# Interface mutations in an antibody Fv against a bacterial iron transporter

The target, a bacterial iron transporter: MTQTLDTLASGARGTISGYDGDPPMRLLEMGLVPGTPVEVVRLAPLGDPMDVRVRGFHLSVRKAEASRVVIEVAS

The starting Fv, with VH and VL each numbered sequentially: VH: QVQLVQSGAEVKKPGSSVKVSCKASGGTFSKALIHWVRQAPGQGLEWMGEIFVLEGNIDYNQRFKGRVTITADESTSTAYMELSSLRSEDTAVYYCARAILLGDAYVMVIWGQGTLVTVSS VL: DIVMTQTPLSLSVTPGQPASISCRSSQSVLFFPGLNFLHWYLQKPGQSPQLLIYEASNRFSGVPDRFSGSGSGTDFTLKISRVEAEDVGVYYCMQNNDVPYTFGQGTKLEIK

The two are predicted to dock like this:
Amino acid sequence: MTQTLDTLASGARGTISGYDGDPPMRLLEMGLVPGTPVEVVRLAPLGDPMDVRVRGFHLSVRKAEASRVVIEVAS
Amino acid sequence: QVQLVQSGAEVKKPGSSVKVSCKASGGTFSKALIHWVRQAPGQGLEWMGEIFVLEGNIDYNQRFKGRVTITADESTSTAYMELSSLRSEDTAVYYCARAILLGDAYVMVIWGQGTLVTVSS
Amino acid sequence: DIVMTQTPLSLSVTPGQPASISCRSSQSVLFFPGLNFLHWYLQKPGQSPQLLIYEASNRFSGVPDRFSGSGSGTDFTLKISRVEAEDVGVYYCMQNNDVPYTFGQGTKLEIK
Repeated sequence: MTQTLDTLASGARGTISGYDGDPPMRLLEMGLVPGTPVEVVRLAPLGDPMDVRVRGFHLSVRKAEASRVVIEVAS
Repeated sequence: QVQLVQSGAEVKKPGSSVKVSCKASGGTFSKALIHWVRQAPGQGLEWMGEIFVLEGNIDYNQRFKGRVTITADESTSTAYMELSSLRSEDTAVYYCARAILLGDAYVMVIWGQGTLVTVSS
Repeated sequence: DIVMTQTPLSLSVTPGQPASISCRSSQSVLFFPGLNFLHWYLQKPGQSPQLLIYEASNRFSGVPDRFSGSGSGTDFTLKISRVEAEDVGVYYCMQNNDVPYTFGQGTKLEIK
């Protein structure tokens, strides 16, 4: 099942399957490439930004960026 | 080749602040993930926080409750850790470490030499 | 916080004999199937920590093959097949699965 990162709730896990359009450079430079496991830890009170856990660190991701990240959701 | 060199030892009074520097040479500092870890005399290692320089993305160990400020200066390739409201139990060696992407995780690989901070009245 | 508990806390080993150190986490450090965010460090006397094993079982570059790591989830083991004098120091397991990242208490290895 695929959806974009911005649509995932707290605690949801998945694997990056690709990007909708050109990937944001900063995400690629941090190693967030297809095959990368991620977990949504929490959302800010207004739902933006998202705090995600990835590759042994926490990353704050704006929903505008997250909407371009395609996720294969873990069952 | 990649090295982290920290500022020298400091002696501080309770209630003051200390700012430890960590200068990187080699590698690309703008893409660095820098951790701060401390070790009280005769004790184990305690993670204090991290900064991903590119984004200014910072995480802190909540145990320090806002007493720690981690920053980086790209123009000098230097990371800083400032600890405020010092107490005697903050006496420790403070390390900076750069994480390297190994396999699927960033893992601390390159460590500074450590900076002894002594807090005494 | 994920608490990392090492046993034993101290080890005295005759040169050439094996050593085994256990690390148990209070919560799973398995981030994804086959991916444990669990690492092992050695701190030799007077030195900064150095990485030995990353992701439970991978030896870091330059680490002798007498060091091996195993385990998954909450239970991990570092083994030294034949202890040498240069192996003296304190061994730490460390997790970066969840903030705050935490270390075990350390296991001091001495030569008897």

All structures and binding effects here were computed, not measured, and experiments might disagree.

## VH CDR2 and the VL loops

The first candidate, with lysine in place of VH Asn57 and tyrosine in place of VL Phe32, was a poorer predicted binder than the start. Asn57 had hydrogen-bonded to the backbone of target His58 and Ser60, while Phe32 had rested on target Pro37. The variant could not be placed reliably, and neither mutation could be blamed alone.

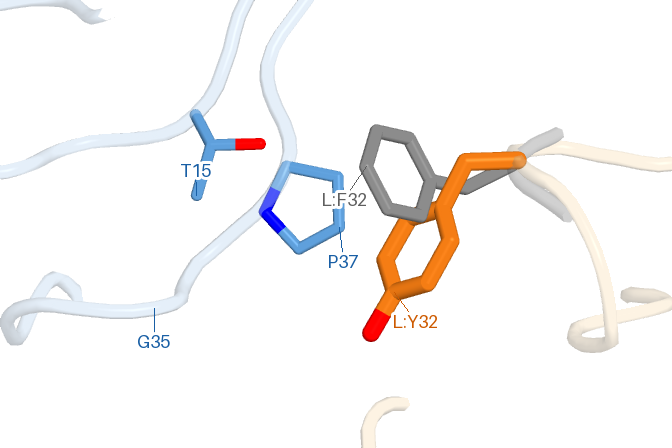
Tyrosine in place of VL Phe32, overlaid on the earlier pose near target Thr15, Gly35 and Pro37 (old side chain gray, new orange, target blue). Here and below, any dashes link polar atoms that lie close in one sampled model; some don't hold up in repeat predictions, and the text doesn't count them.

Tyrosine in place of VL Phe37 was predicted to be neutral. Either ring lay against target Arg55 and Gly56, so the added hydroxyl apparently contributed little. The start remained the running best.

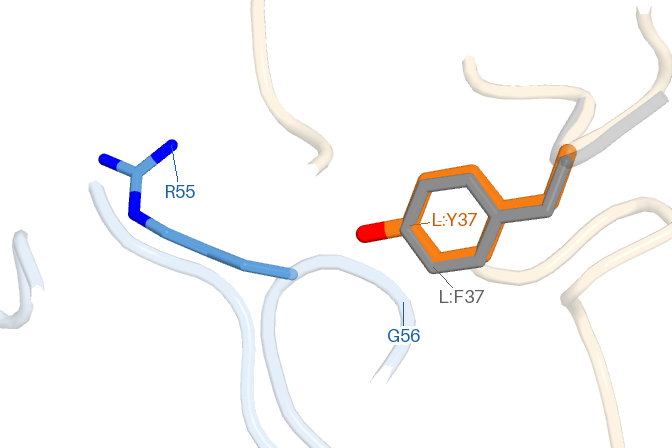
Tyrosine in place of VL Phe37, beside target Arg55 and Gly56.

Threonine in place of VL Asp98 came out behind in the prediction. The aspartate had formed a salt bridge with target Arg53, which a neutral side chain cannot do. That loss was a plausible cause, although the variant's binding geometry was uncertain.

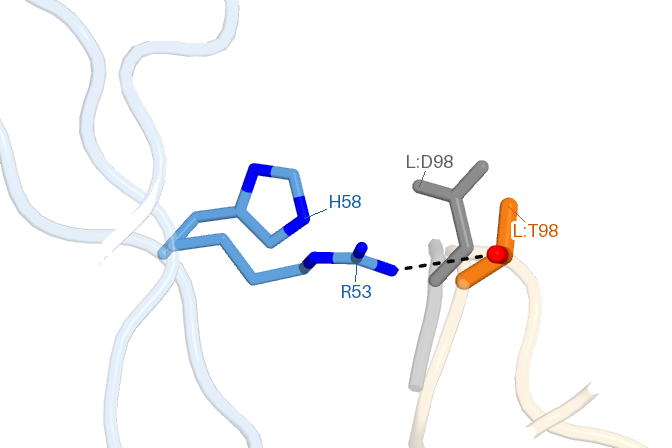
Threonine in place of VL Asp98, with target Arg53 and His58.

Histidine in place of VL Tyr101 gave a better predicted binder, which became the running best. The smaller ring kept the hydrogen bond to the backbone of target Gly56, while elsewhere VH Glu55 lost its salt bridge with target Arg26. These contacts did not explain the gain.

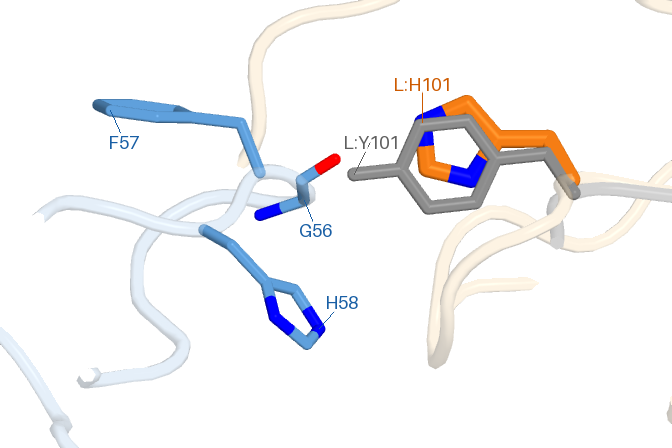
Histidine in place of VL Tyr101, near target Gly56, Phe57 and His58.

## VH CDR2 and the target helix

Aspartate in place of VH Glu55 was expected to enhance affinity and was carried forward. In the running best, glutamate had only leaned on target Arg26 and Met30, whereas aspartate formed a salt bridge with Arg26. VH Asn57 also gained contacts with target Leu59 and Ser60, though VH Leu54 lost touch with target Glu29. Being one methylene shorter may have positioned the carboxylate better for the arginine.

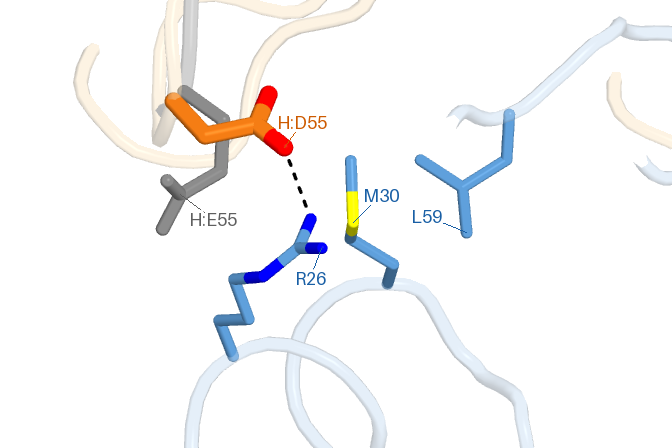
Aspartate in place of VH Glu55, with target Arg26, Met30 and Leu59.

Aspartate in place of VH Phe52 was predicted to be deleterious. The ring had covered target Met30 and Phe57, a hydrophobic patch probably ill suited to a charged group. The Fv adopted a different pose, in which the aspartate only grazed target Leu46 and Lys63.

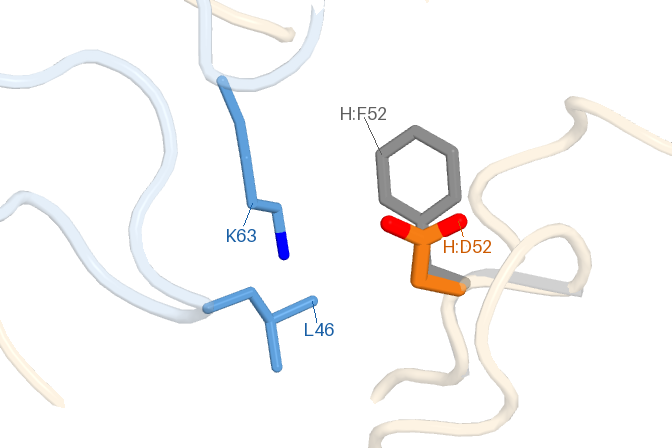
Aspartate in place of VH Phe52 near target Leu46 and Lys63, with the old binder overlaid on the new pose.

With phenylalanine in place of VH Leu54, the candidate came out far behind in the prediction. Leucine had touched target Arg26, and the ring reached Glu29 as well, while VH Lys31 exchanged its packing on that glutamate for a salt bridge. Nothing here clearly accounted for so large a drop, though the ring may have been too bulky beside the helix.

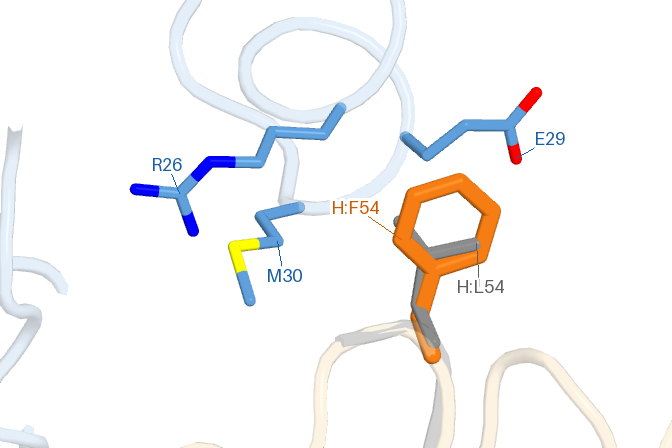
Phenylalanine in place of VH Leu54, beside target Arg26, Glu29 and Met30.

## VL against the target strands

Isoleucine in place of VL Val99 was expected to reduce affinity. Both side chains sat against target His58, but VL Phe32 lost its contact with target Thr15. The extra carbon found no new partner and perhaps nudged the neighbouring loop.

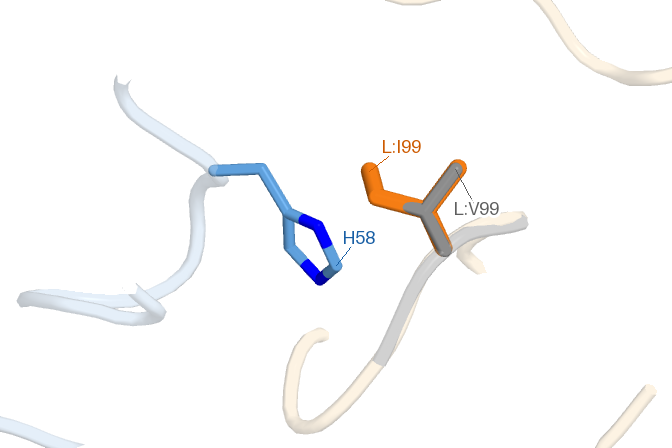
Isoleucine in place of VL Val99, next to target His58.

Combining tyrosine in place of VL Leu30 with leucine in place of VL Phe32 made a far poorer predicted binder. Leu30 had only brushed target Arg13, whereas Phe32 had spread across target Gly14, Thr15 and Pro37. Losing that flat ring may have mattered, but no dependable pose emerged and the two effects could not be separated.

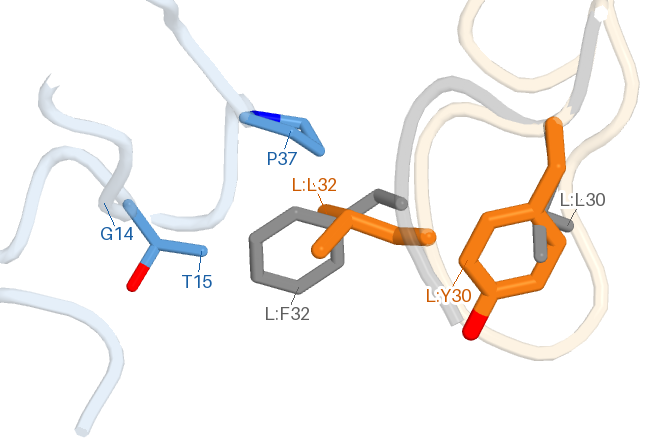
Tyrosine in place of VL Leu30 and leucine in place of VL Phe32, overlaid on the earlier pose near target Gly14, Thr15 and Pro37.

Aspartate in place of VL Asn97, together with proline in place of VL His101, came out behind in the prediction. Position 97 kept its backbone hydrogen bond to target Arg53. Proline, which has no hydrogen-bond donor, lost the bond to target Gly56, and VH Lys31 slipped off target Glu29. Either mutation could have contributed.

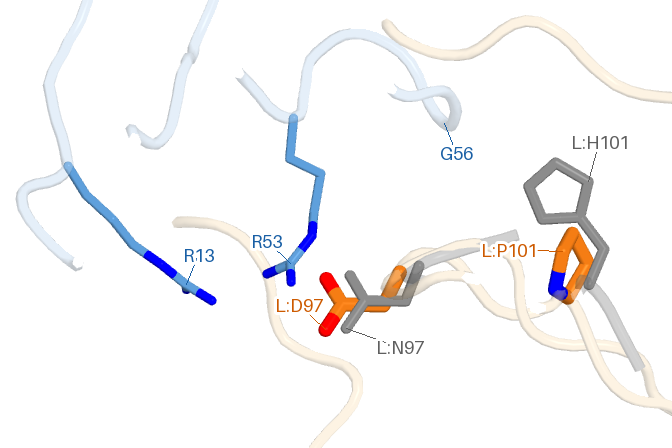
Aspartate in place of VL Asn97 and proline in place of VL His101, with target Arg13, Arg53 and Gly56.

## The target helix and the Arg55 loop

Isoleucine in place of VH Leu54, paired with aspartate in place of VL Gly34, was predicted to be beneficial, and both entered the running best. Isoleucine extended leucine's contact with target Arg26 to Glu29 and Met30, while VL position 34 had no stable target contact before or after. VH Asp55 settled against target Arg26, and VL Pro33 against target Pro37.

In exchange, VH Asp104 lost its salt bridge with target Arg55, VL Phe31 its backbone hydrogen bond to target Arg13, and VL Phe32 its contact with target Thr15. A closer fit of the beta-branched isoleucine on the helix was a reasonable guess, but neither mutation was tested alone.

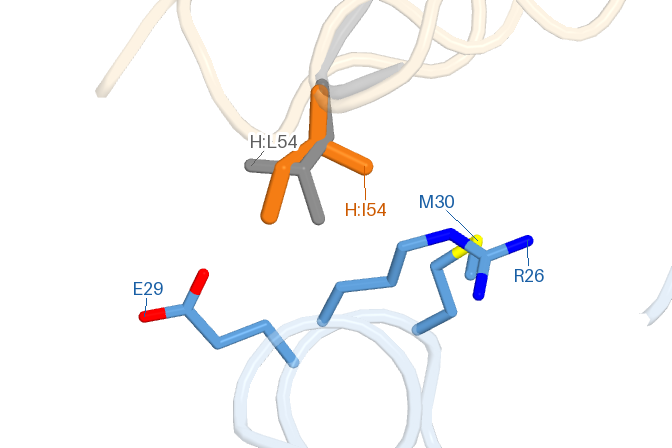
Isoleucine in place of VH Leu54, with target Arg26, Glu29 and Met30.

Glutamate in place of VH Leu101 yielded a poorer predicted binder. Leucine's packing against target Arg55 gave way to a salt bridge, and the backbone of VH Asp104 lost its hydrogen bond to the same arginine. The new charge pair apparently did not repay what it displaced.

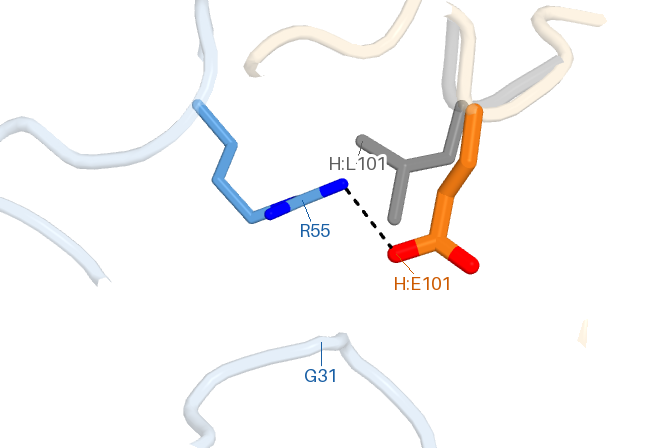
Glutamate in place of VH Leu101, near target Gly31 and Arg55.

## Around target Pro37, Arg53 and Arg55

Asparagine in place of VL Phe32 was expected to reduce affinity sharply. The ring had lain across target Arg13, Gly14, Pro37 and Ala74, but asparagine scarcely reached Arg13 and Pro37, and VL Pro33 lost its contact too. The VH Asp104 salt bridge and VL Phe31 hydrogen bond returned without rescuing the candidate, suggesting that broad nonpolar coverage mattered more.

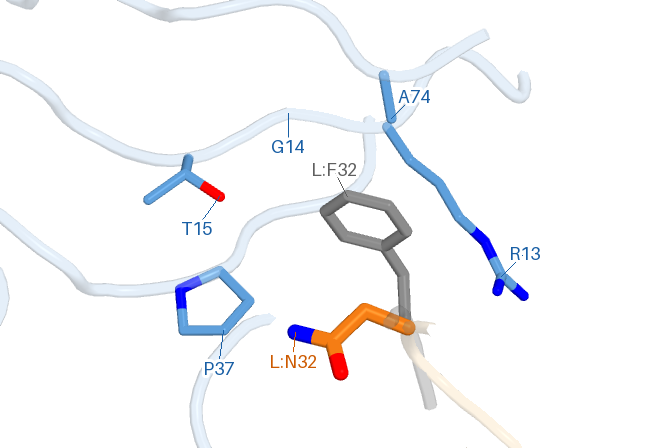
Asparagine in place of VL Phe32, with target Arg13, Gly14, Thr15, Pro37 and Ala74.

Aspartate in place of VL Asn97, this time alone, was predicted to be deleterious. It kept the backbone hydrogen bond to target Arg53 and added a salt bridge, so the contacts offered no explanation. A second negative charge beside VL Asp98 may have been costly.

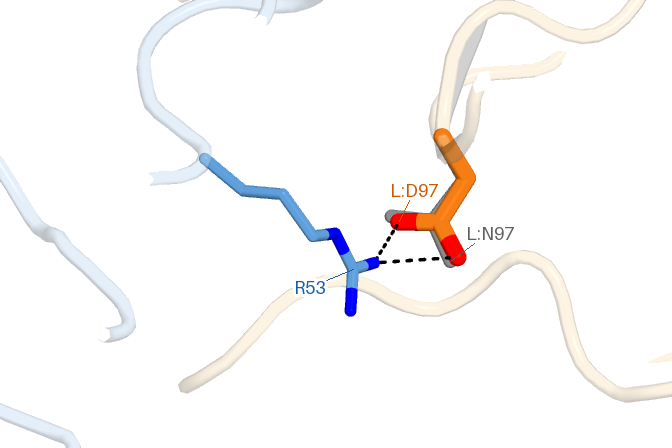
Aspartate in place of VL Asn97, beside target Arg53.

Valine in place of VL Asn97 also came out behind in the prediction. The backbone bond to target Arg53 again survived. Since charge could not explain both results, asparagine may have supported the loop's shape better than either replacement.

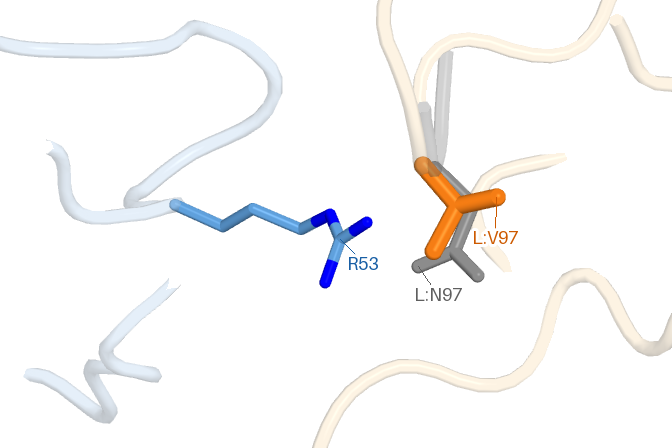
Valine in place of VL Asn97, beside target Arg53.

Histidine in place of VH Tyr106, with glutamate in place of VL Asn96, produced a far poorer predicted binder. Tyr106 had nestled among target Met30, Arg55 and Phe57, hydrogen-bonding to the backbones of the first two, and Asn96 had touched target Gly56. A smaller ring or a new charge could each have disturbed this area, but the modelled complex was too uncertain to tell.

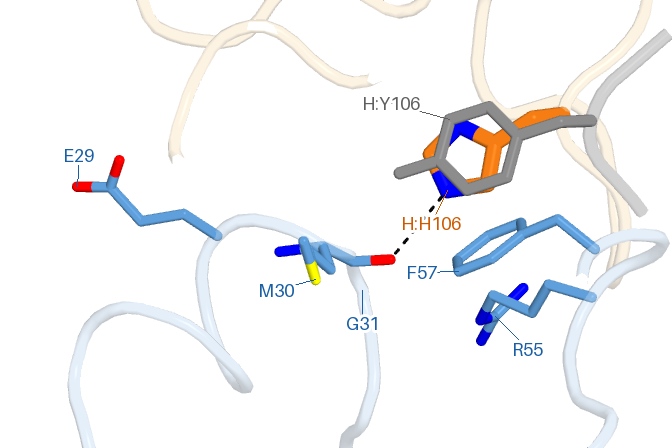
Histidine in place of VH Tyr106, near target Met30, Arg55 and Phe57.

Threonine in place of VH Asp104 plus proline in place of VL Phe31 was predicted to be strongly deleterious. Asp104 had bonded through its backbone to target Arg55, and Phe31 had covered target Pro37, Val38, Glu39 and Arg53. Proline removed the aromatic surface and might have bent the loop, but the pose was unresolved and neither mutation was isolated.

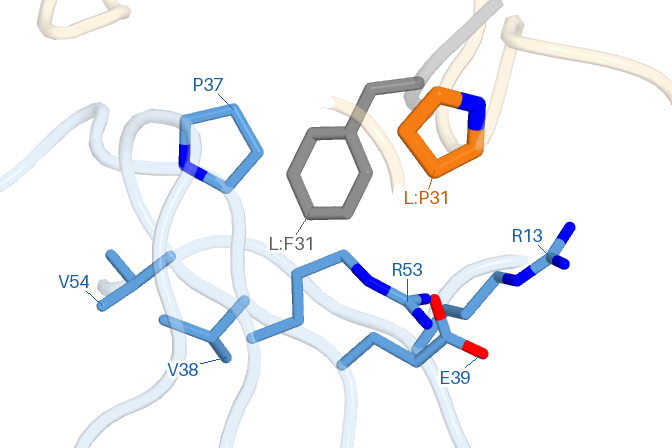
Proline in place of VL Phe31, near target Pro37, Val38, Glu39 and Arg53.

## The whole interface

The overall best carried VH Ile54 and Asp55 with VL Asp34 and His101, and was a far better predicted binder than the start, with a confidently modelled interface.

Its sequence: VH: QVQLVQSGAEVKKPGSSVKVSCKASGGTFSKALIHWVRQAPGQGLEWMGEIFVIDGNIDYNQRFKGRVTITADESTSTAYMELSSLRSEDTAVYYCARAILLGDAYVMVIWGQGTLVTVSS VL: DIVMTQTPLSLSVTPGQPASISCRSSQSVLFFPDLNFLHWYLQKPGQSPQLLIYEASNRFSGVPDRFSGSGSGTDFTLKISRVEAEDVGVYYCMQNNDVPHTFGQGTKLEIK

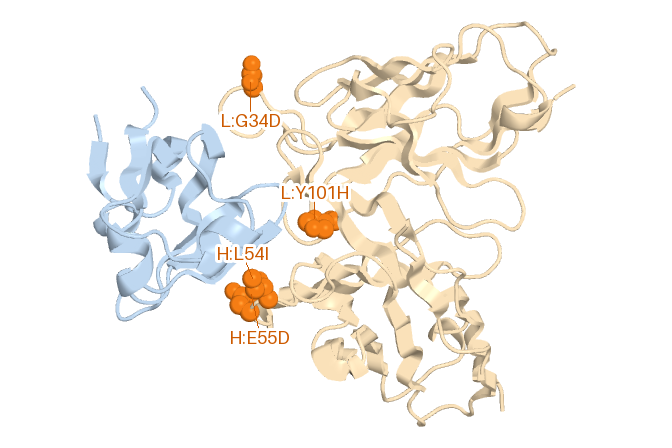
The final complex, with the target pale blue, the binder pale orange and side chains that differ from the start as orange spheres.

At the target helix, the predictions favored a short acid at VH 55 for Arg26 and an aliphatic side chain at VH 54. Aromatic VH Phe52 and Tyr106 covered target Met30 and Phe57, while VH Asn57 bonded to the nearby target backbone and VH Leu101 supplied nonpolar packing on target Arg55.

On VL, they favored keeping Phe31 and Phe32 around target Pro37, Asn97 and the acidic Asp98 at target Arg53, and compact Val99 at target His58. Beside target Gly56, histidine was preferred at VL 101, and either phenylalanine or tyrosine served at VL 37.

They disfavored small polar replacements for the rings at VH 52 and VL 32, extra bulk at VH 54 or VL 99, and new acids at VH 101 or VL 97, even though both of those acids formed salt bridges with target arginines.